Interviewer: The target is a GIY-YIG nuclease family protein from Halobacteria, and the binder is an antibody Fv with a heavy chain (HC) and a light chain (LC), each numbered straight along its sequence.

Target: MSLEWSEPYRLAERLDADPPDTGVYRIWYEEQDSTLAYIGESSNIPSRLYNHEQTFGEQGLFAYAERGDLDASHKRQEIETDLIGAYYIETKQAPLAQFGHTDRVPP

Starting design: VH: EVQLQQSGPELVKPGASVKISCKASGYTFTNYAINWVKQSPEKSLEWIGEMNTEFKITTYNQNFKAKATLTVDQSSSTAYMQLKSLTSEDSAVYYCARIELDLKSDDPLVMDVWGTGTTVTVSS VL: DIQMTQSPASLSASVGATVTITCRTSENVYGYVAWYQQRQGKSPQLLVYAASSLADGVPSRFSGSGSGTQYSLKINSLQSEDVARYYCQHSLIYPKTFGGGTQLEIK

In silico complex, binder last:
Amino acid sequence: MSLEWSEPYRLAERLDADPPDTGVYRIWYEEQDSTLAYIGESSNIPSRLYNHEQTFGEQGLFAYAERGDLDASHKRQEIETDLIGAYYIETKQAPLAQFGHTDRVPP
Amino acid sequence: EVQLQQSGPELVKPGASVKISCKASGYTFTNYAINWVKQSPEKSLEWIGEMNTEFKITTYNQNFKAKATLTVDQSSSTAYMQLKSLTSEDSAVYYCARIELDLKSDDPLVMDVWGTGTTVTVSS
Amino acid sequence: DIQMTQSPASLSASVGATVTITCRTSENVYGYVAWYQQRQGKSPQLLVYAASSLADGVPSRFSGSGSGTQYSLKINSLQSEDVARYYCQHSLIYPKTFGGGTQLEIK
Repeated sequence: MSLEWSEPYRLAERLDADPPDTGVYRIWYEEQDSTLAYIGESSNIPSRLYNHEQTFGEQGLFAYAERGDLDASHKRQEIETDLIGAYYIETKQAPLAQFGHTDRVPP
Repeated sequence: EVQLQQSGPELVKPGASVKISCKASGYTFTNYAINWVKQSPEKSLEWIGEMNTEFKITTYNQNFKAKATLTVDQSSSTAYMQLKSLTSEDSAVYYCARIELDLKSDDPLVMDVWGTGTTVTVSS
Repeated sequence: DIQMTQSPASLSASVGATVTITCRTSENVYGYVAWYQQRQGKSPQLLVYAASSLADGVPSRFSGSGSGTQYSLKINSLQSEDVARYYCQHSLIYPKTFGGGTQLEIK
């Protein structure tokens, strides 16, 4: 994995984090150590994270890895898919919100 | 047709509680968050809070944290707001409104459909 | 909290006129501004989102503009059905806040 992950930030702090436009990101909660809620890609991460704050709440954590070299969405989607797959191999489950409802996403 | 139908007007005494309902129809309920907004008699608008209907995550305006409790019943596609310890300052029209929850969208998310409104009158 | 200062508070104009309502924000809101129309006795309805994008079904005589801390709603060729109260709203961070509103009348 050649991704350079940022430090974690809360979704409420996303403006201070000043994320790049293009790359991949992951969302989790501190109380659920090592359990991811979502993995994504975007060419407008600031706007995507604003929307994710409404979905995952102010207490959600995120980190990003910049991939401004990948203009094509299918290239970013390949990385996204590989990250989801690697997570599944490691934990035997998808990120909690990746494919629908889960009772395991905390309030 | 997308609709958010709210419960009828409430006339209540100071100190009482009221529970306002917001029933959604014409769309997939868990694809949208429900926001609540207070409109004072002076016509000012205040955002009260937001309920993510899929994960039941709430975010409150700090000014309403002691006043309002947001809940949801996914099976009936209905959101609720309970207001407690009512005073004359709580007399207002209360609206629910939906905001799309789209994990893949970069577009700004806005209150595109508003409910019918519920007038709460707290009599002395 | 980000304050939304809307002006004028009330406005009267003739059918066919062009009117402009402004909204000044206490901090940069990066175009996360929406405009709503509320006719007497009705619920608000979305007119504009993302500062300048028209909601579906909104007549093209309405337009939004602005950036940074200053945003405007413009109504060209004013019609009698445009009598309403208008609100700006930001959604950059919690809490979401509204402008004080502008009452538009036909003279």

Designer: Every structure here is modelled, and every verdict on binding is a prediction drawn from the modelled interface, not a measurement.

Interviewer: The first variant is HC K104R + HC L109N + LC L92P. The first two changes sit in CDR-H3, the third in CDR-L3. How does it do?

Designer: It is much less likely to bind than the starting design, by the model, so the start remains the incumbent. There, HC Lys104 forms a salt bridge with the target's Glu80 and a backbone hydrogen bond to its Arg48. HC Leu109 packs against the target's Asn51. LC Leu92 rests on the target's Leu15 and makes a backbone hydrogen bond to Arg14. The variant has no pose the model trusts, so there are no new contacts to compare, and the blame can't be divided among the three changes.

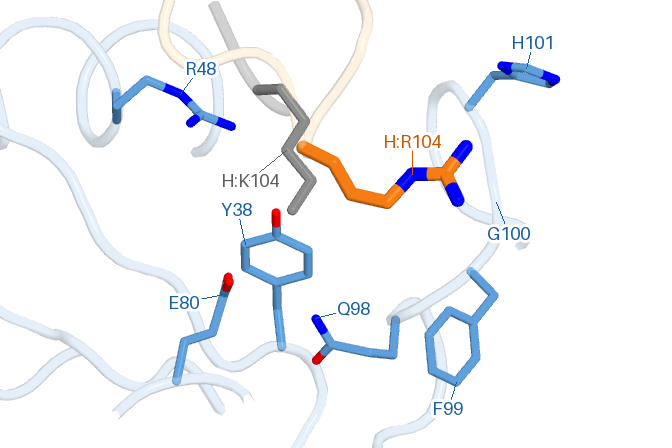
HC K104R, with the old side chain in gray, the new one in orange and target residues including Tyr38, Arg48, Glu80 and His101 in blue. Throughout, dashed lines are the polar contacts of just the one model drawn; the discussion ignores those that don't recur across predictions.

Interviewer: Now a single change at the edge of CDR-H2: HC T59N. What does the larger polar side chain do?

Designer: By the model, it is about as likely to bind as the incumbent, and it isn't carried forward. Thr59 only grazes the target's Glu58. Asn59 grazes Glu53 and Gln54 as well, without settling firmly on any of them. Nearby, HC Glu54 picks up a hydrogen bond to the backbone of the target's Thr102. Light contact before and after probably explains why so little shifts.

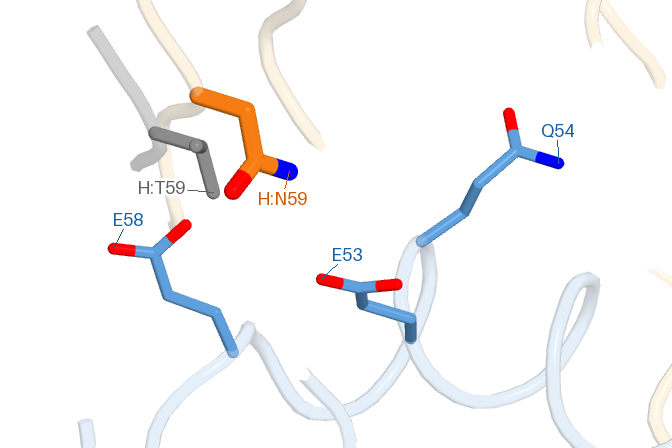
HC T59N beside the target's Glu53, Gln54 and Glu58.

Interviewer: Also in CDR-H2, HC F55W swaps one aromatic for a bigger one. Where does that leave the design?

Designer: More likely to bind, by the model, and the new incumbent. Phe55 packs on the target's Thr55, Phe56, Ala97 and Val105. Trp55 keeps Phe56 and Ala97, gives up Thr55 and Val105, and reaches Tyr29, Ala37 and Leu96. The gain plausibly comes from the larger aromatic surface against a mostly greasy patch. Since this is the only change, the credit belongs to it.

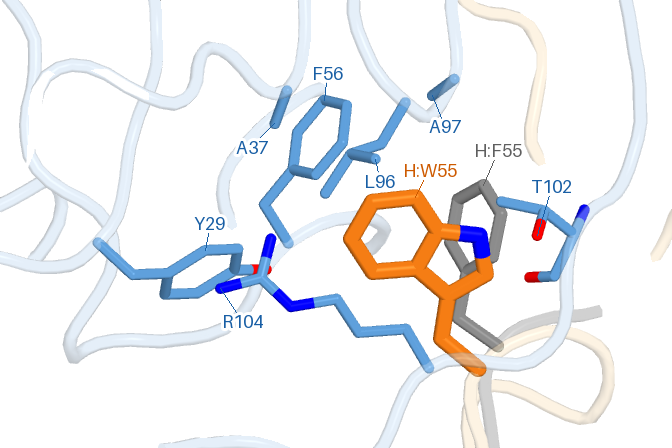
HC F55W with target residues including Tyr29, Phe56, Leu96 and Ala97.

Interviewer: With Trp55 in place, the next variant pairs HC L101M, in CDR-H3, with LC Y30R, in CDR-L1. Is it an advance?

Designer: Yes, the model makes this pair more likely to bind, and both changes are carried forward. The contacts don't clearly say why. Leu101 touches the target's Gln54 and Thr55, while Met101 keeps only Thr55. LC Tyr30 has no steady partner, and Arg30 just brushes Leu15. Elsewhere, HC Trp55 adds contact with Thr102 and HC Asp106 gains a backbone hydrogen bond to Ser47, but HC Glu54 stops packing on His101. Neither change can be credited alone.

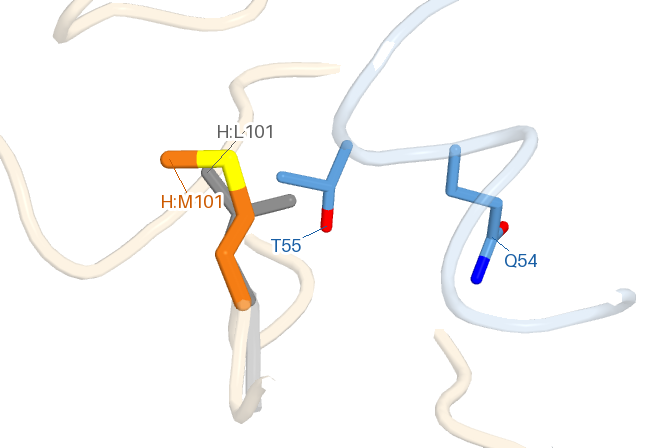
HC L101M next to the target's Gln54 and Thr55.

Interviewer: Three polar side chains lose polar groups in HC E50M + HC N52L + LC Y32F. The first two are in CDR-H2, the third in CDR-L1. What is the verdict?

Designer: Much less likely to bind, by the model, so the incumbent stays. In it, HC Glu50 packs on the target's Gln54, HC Asn52 hydrogen-bonds through its side chain to the backbone of Thr55, and LC Tyr32 packs on Tyr50. The variant has no reliable pose. One sure loss is that leucine can't make Asn52's side-chain hydrogen bond, though how much of the drop that accounts for is unknown.

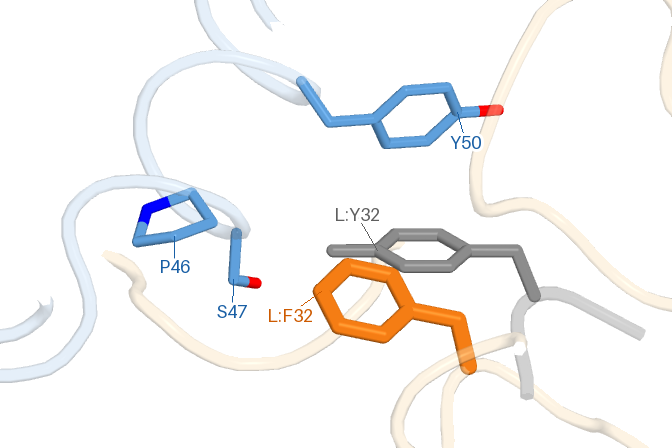
LC Y32F with the target's Pro46, Ser47 and Tyr50.

Interviewer: Then comes HC L103Y + HC L109H in CDR-H3, with LC I93T in CDR-L3. Do the more polar side chains hold on?

Designer: The variant is much less likely to bind, by the model, and is dropped. Yet Tyr103 touches the same target residues as Leu103: Tyr38, His52, Thr55, Phe56 and Ala97. LC Thr93 still packs on Leu15, as Ile93 does. At HC 109, backbone hydrogen bonds to Tyr50, Asn51 and Gln54 give way to side-chain ones to Tyr50 and Asn51. The contacts alone don't account for so large a fall.

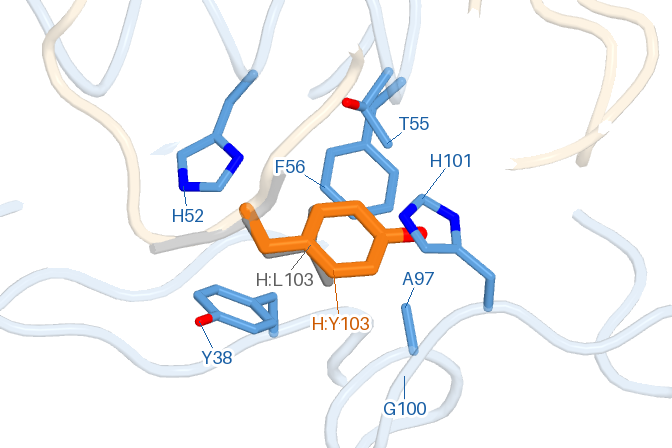
HC L103Y with target residues including Tyr38, His52, Thr55, Phe56 and Ala97.

Interviewer: What about HC W55F + HC L103F + HC K104D, which returns Phe to position 55 and reverses a charge in CDR-H3?

Designer: It comes out much less likely to bind, by the model, and the incumbent holds. Trp55 spreads over a wide patch of the target, from Tyr29 and Phe56 to Thr102 and Pro106, whereas Phe55 only grazes Phe56 and Ala97. Phe103 keeps all of Leu103's partners and adds His101. Asp104 retains the backbone hydrogen bond to Arg48 and gains one to Tyr38, but it can't keep lysine's salt bridge with Glu80, because both are acidic. The changes came together, so their shares remain unknown.

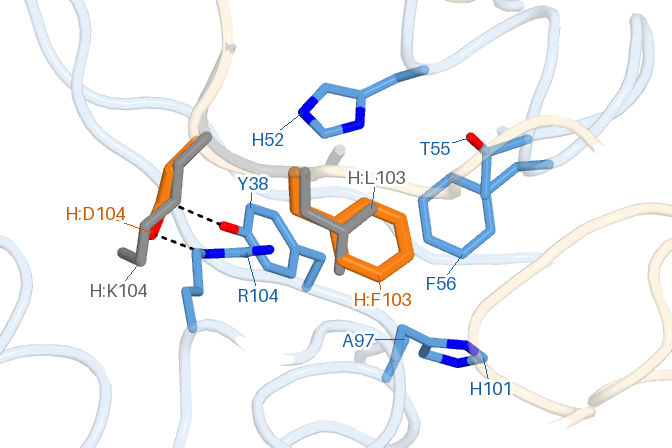
HC L103F and HC K104D, with target residues including Tyr38, His52, Phe56 and His101.

Interviewer: HC L103S + HC D107Y makes one CDR-H3 side chain small and another large. How does the model judge it?

Designer: As much less likely to bind, leaving the incumbent in place. Leu103 packs on the target's Tyr38, His52, Thr55, Phe56 and Ala97, but Ser103 keeps only Tyr38, adding a hydrogen bond to it. Tyr107 preserves Asp107's backbone hydrogen bond to Asn51 and gains another to Ser47. The likeliest reason is the lost greasy contact at 103, though D107Y may share the blame.

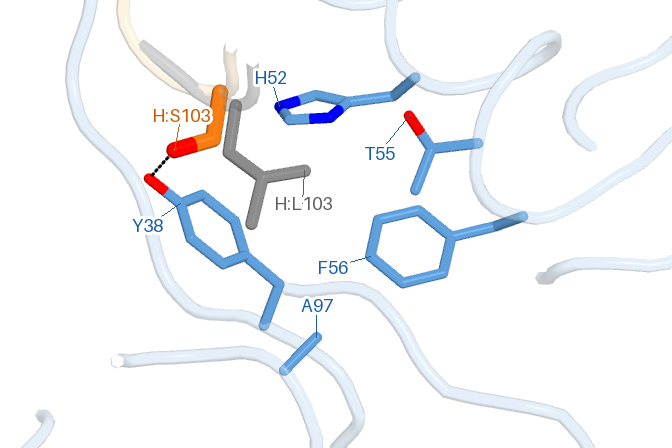
HC L103S with the target's Tyr38, His52, Thr55, Phe56 and Ala97.

Interviewer: The next variant joins HC I99R + HC L109M, both in CDR-H3, to LC S53T in CDR-L2. Does it move the design?

Designer: It does: the trio is more likely to bind, by the model, and becomes the incumbent. Ile99 packs on the target's Gln54, and Arg99 does so too while adding a hydrogen bond, which suits a polar partner. Met109 still packs on Asn51 and keeps backbone hydrogen bonds to Tyr50 and Asn51, losing the one to Gln54. LC residue 53 has no steady contact either way. Arg99 offers the clearest explanation, but no variant isolates it.

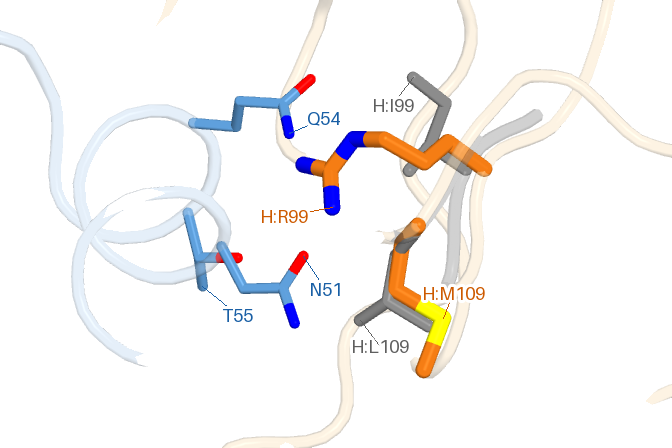
HC I99R and HC L109M with the target's Asn51, Gln54 and Thr55.

Interviewer: LC R30K trades one positive charge for another in CDR-L1. Any effect?

Designer: Practically none; the model finds it about as likely to bind, and Arg30 stays. Arginine brushes the target's Leu15, and lysine packs on it a little more firmly. With charge unchanged and contact modest, a small effect is unsurprising.

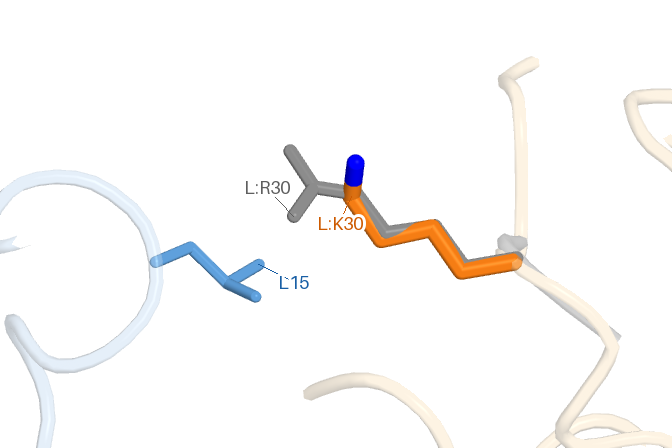
LC R30K near the target's Leu15.

Interviewer: HC L103H tests position 103 by itself. Can histidine stand in for leucine?

Designer: Not well: the variant is less likely to bind, by the model, and Leu103 stays. Both side chains pack on the target's Tyr38, His52 and Phe56. Around them, HC Trp55 shifts, gaining Tyr29 and Leu96 but losing Thr55 and Val105. Histidine's greater polarity may suit this mostly aromatic pocket less, and here the loss belongs to the one change.

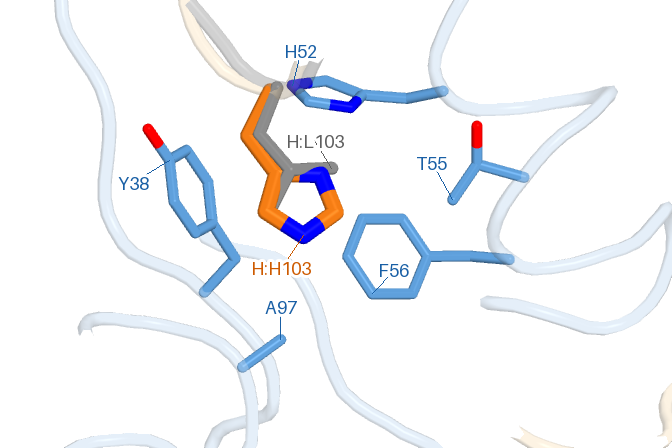
HC L103H with the target's Tyr38, His52, Thr55, Phe56 and Ala97.

Interviewer: Still in CDR-H3, HC P108I replaces a proline with another greasy residue. What happens?

Designer: The prediction hardly moves, so the variant is about as likely to bind and the incumbent keeps Pro108. Either residue packs on the target's Tyr50. HC Asp106 loses its backbone hydrogen bond to Ser47, apparently at little cost. Similar greasy contact probably explains the tie.

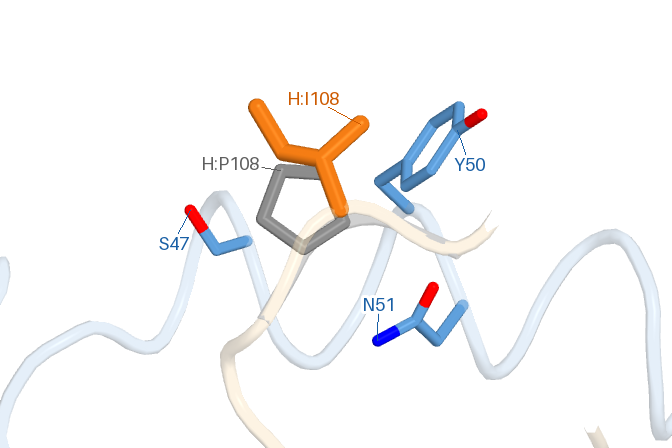
HC P108I with the target's Ser47, Tyr50 and Asn51.

Interviewer: HC W55F + HC R99I + HC M101G shrinks three side chains, one in CDR-H2 and two in CDR-H3. How does that fare?

Designer: By the model, it is much less likely to bind, and none of it is kept. The incumbent's Trp55 packs on the target's Thr55, Phe56, Ala97 and Val105, Arg99 hydrogen-bonds to Gln54, and Met101 packs on Thr55. The variant yields no dependable pose. Glycine has no side chain to replace methionine's contact, but the three effects can't be separated.

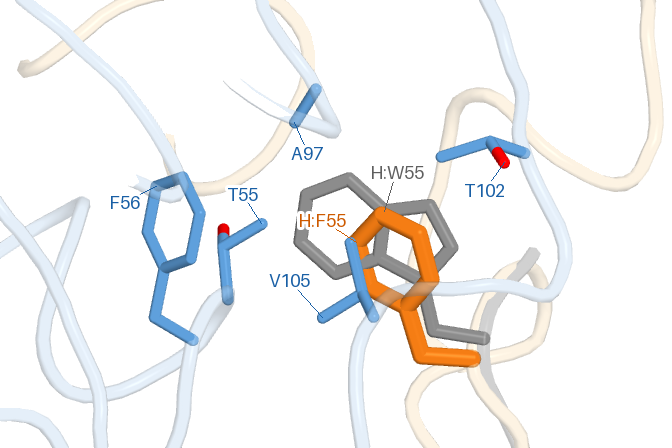
HC W55F laid onto the earlier design's pose, with the target's Thr55, Phe56, Ala97, Thr102 and Val105.

Interviewer: Two CDR-H2 changes and one in CDR-L3 make up HC E50A + HC N52F + LC L92F. Does the interface tolerate them?

Designer: No, this variant is much less likely to bind, by the model, and the incumbent remains. Glu50 grazes the target's Gln54, while Ala50 reaches nothing steadily. Phe52 packs on Thr55 but can't replace Asn52's side-chain hydrogen bond to that residue's backbone, a plausible part of the loss. LC Phe92 keeps both the packing on Leu15 and the backbone hydrogen bond to Arg14, so its contacts show no obvious fault.

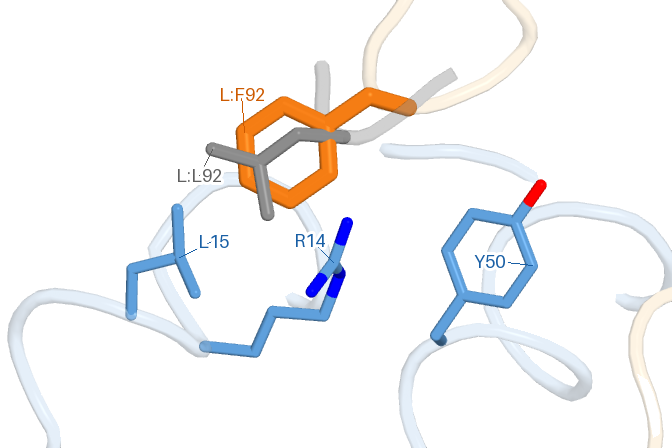
LC L92F with the target's Arg14, Leu15 and Tyr50.

Interviewer: HC I57L + HC R99I pairs a subtle reshaping in CDR-H2 with a return to isoleucine in CDR-H3. Where does it land?

Designer: Below the incumbent: it is less likely to bind, by the model. Ile57 packs on the target's Phe56 and Pro107, and Leu57 keeps only Phe56. Ile99 merely grazes Gln54, without Arg99's hydrogen bond. Both positions lose contact, so either could contribute.

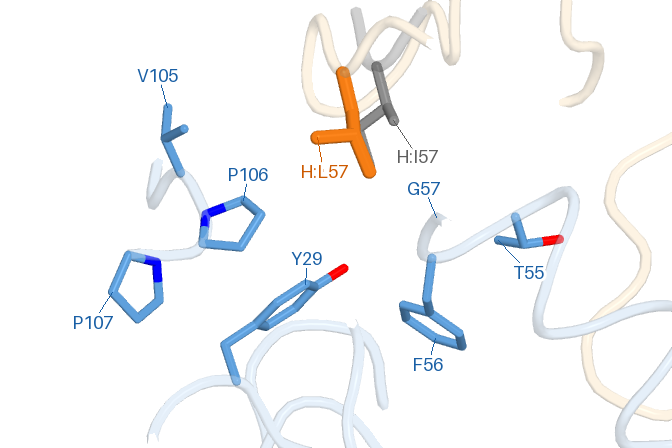
HC I57L with target residues including Phe56, Val105, Pro106 and Pro107.

Interviewer: And HC R99Y + LC Y94F, one change in each chain's third CDR?

Designer: This one is also less likely to bind, by the model, so the incumbent stands. Tyr99 still packs on the target's Gln54, but its hydrogen bond goes to Tyr50 instead. LC Phe94 holds Glu53 and Glu58 and adds Gln54. HC Pro108 stops packing on Tyr50, and backbone hydrogen bonds from HC Asp106 and HC Met109 disappear. Those losses may matter, but neither change can be singled out.

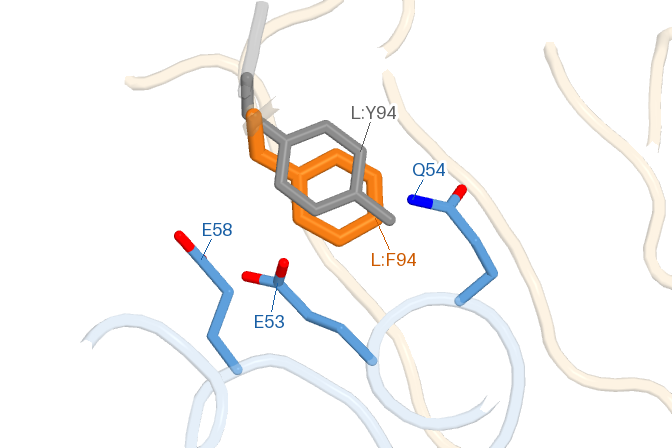
LC Y94F with the target's Glu53, Gln54 and Glu58.

Interviewer: Which design is best overall?

Designer: The one carrying HC F55W, L101M, I99R and L109M with LC Y30R and S53T. By the model, it is much more likely to bind than the start.

Best design: VH: EVQLQQSGPELVKPGASVKISCKASGYTFTNYAINWVKQSPEKSLEWIGEMNTEWKITTYNQNFKAKATLTVDQSSSTAYMQLKSLTSEDSAVYYCARREMDLKSDDPMVMDVWGTGTTVTVSS VL: DIQMTQSPASLSASVGATVTITCRTSENVRGYVAWYQQRQGKSPQLLVYAASTLADGVPSRFSGSGSGTQYSLKINSLQSEDVARYYCQHSLIYPKTFGGGTQLEIK

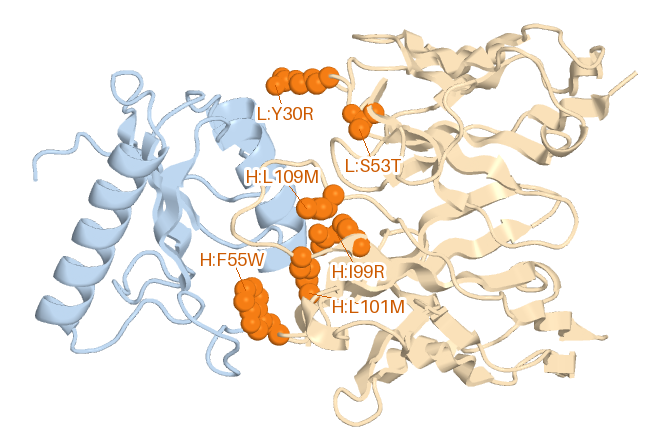
The whole complex, with the target in pale blue, the binder in pale orange and the side chains that differ from the start as orange spheres.

Interviewer: So what does this target want from a binder?

Designer: The predictions favor a broad aromatic at HC 55, against the target's Phe56 and Ala97. Tryptophan beats phenylalanine there on its own, and both variants that go back do badly, though in company. HC 103 wants leucine, facing Tyr38, His52 and Phe56. Histidine alone is worse, and tyrosine, phenylalanine and serine all sit in failing combinations.

Polar contacts matter too. Keep asparagine at HC 52 for the Thr55 backbone, since leucine and phenylalanine both appear in variants that fall far. Favor arginine at HC 99 beside Gln54, and lysine at HC 104, near Glu80. The evidence for all three comes from grouped changes, so it is suggestive only.

At HC 109, leucine and methionine appear in good designs, whereas asparagine and histidine appear only in poor ones. Isoleucine at HC 57 and leucine at LC 92 are also sensible to keep, with the same caution. HC 59, HC 108 and LC 30 tolerate the single swaps tried, so they offer room to vary. Above all, avoid trimming the greasy center or changing several contact residues at once.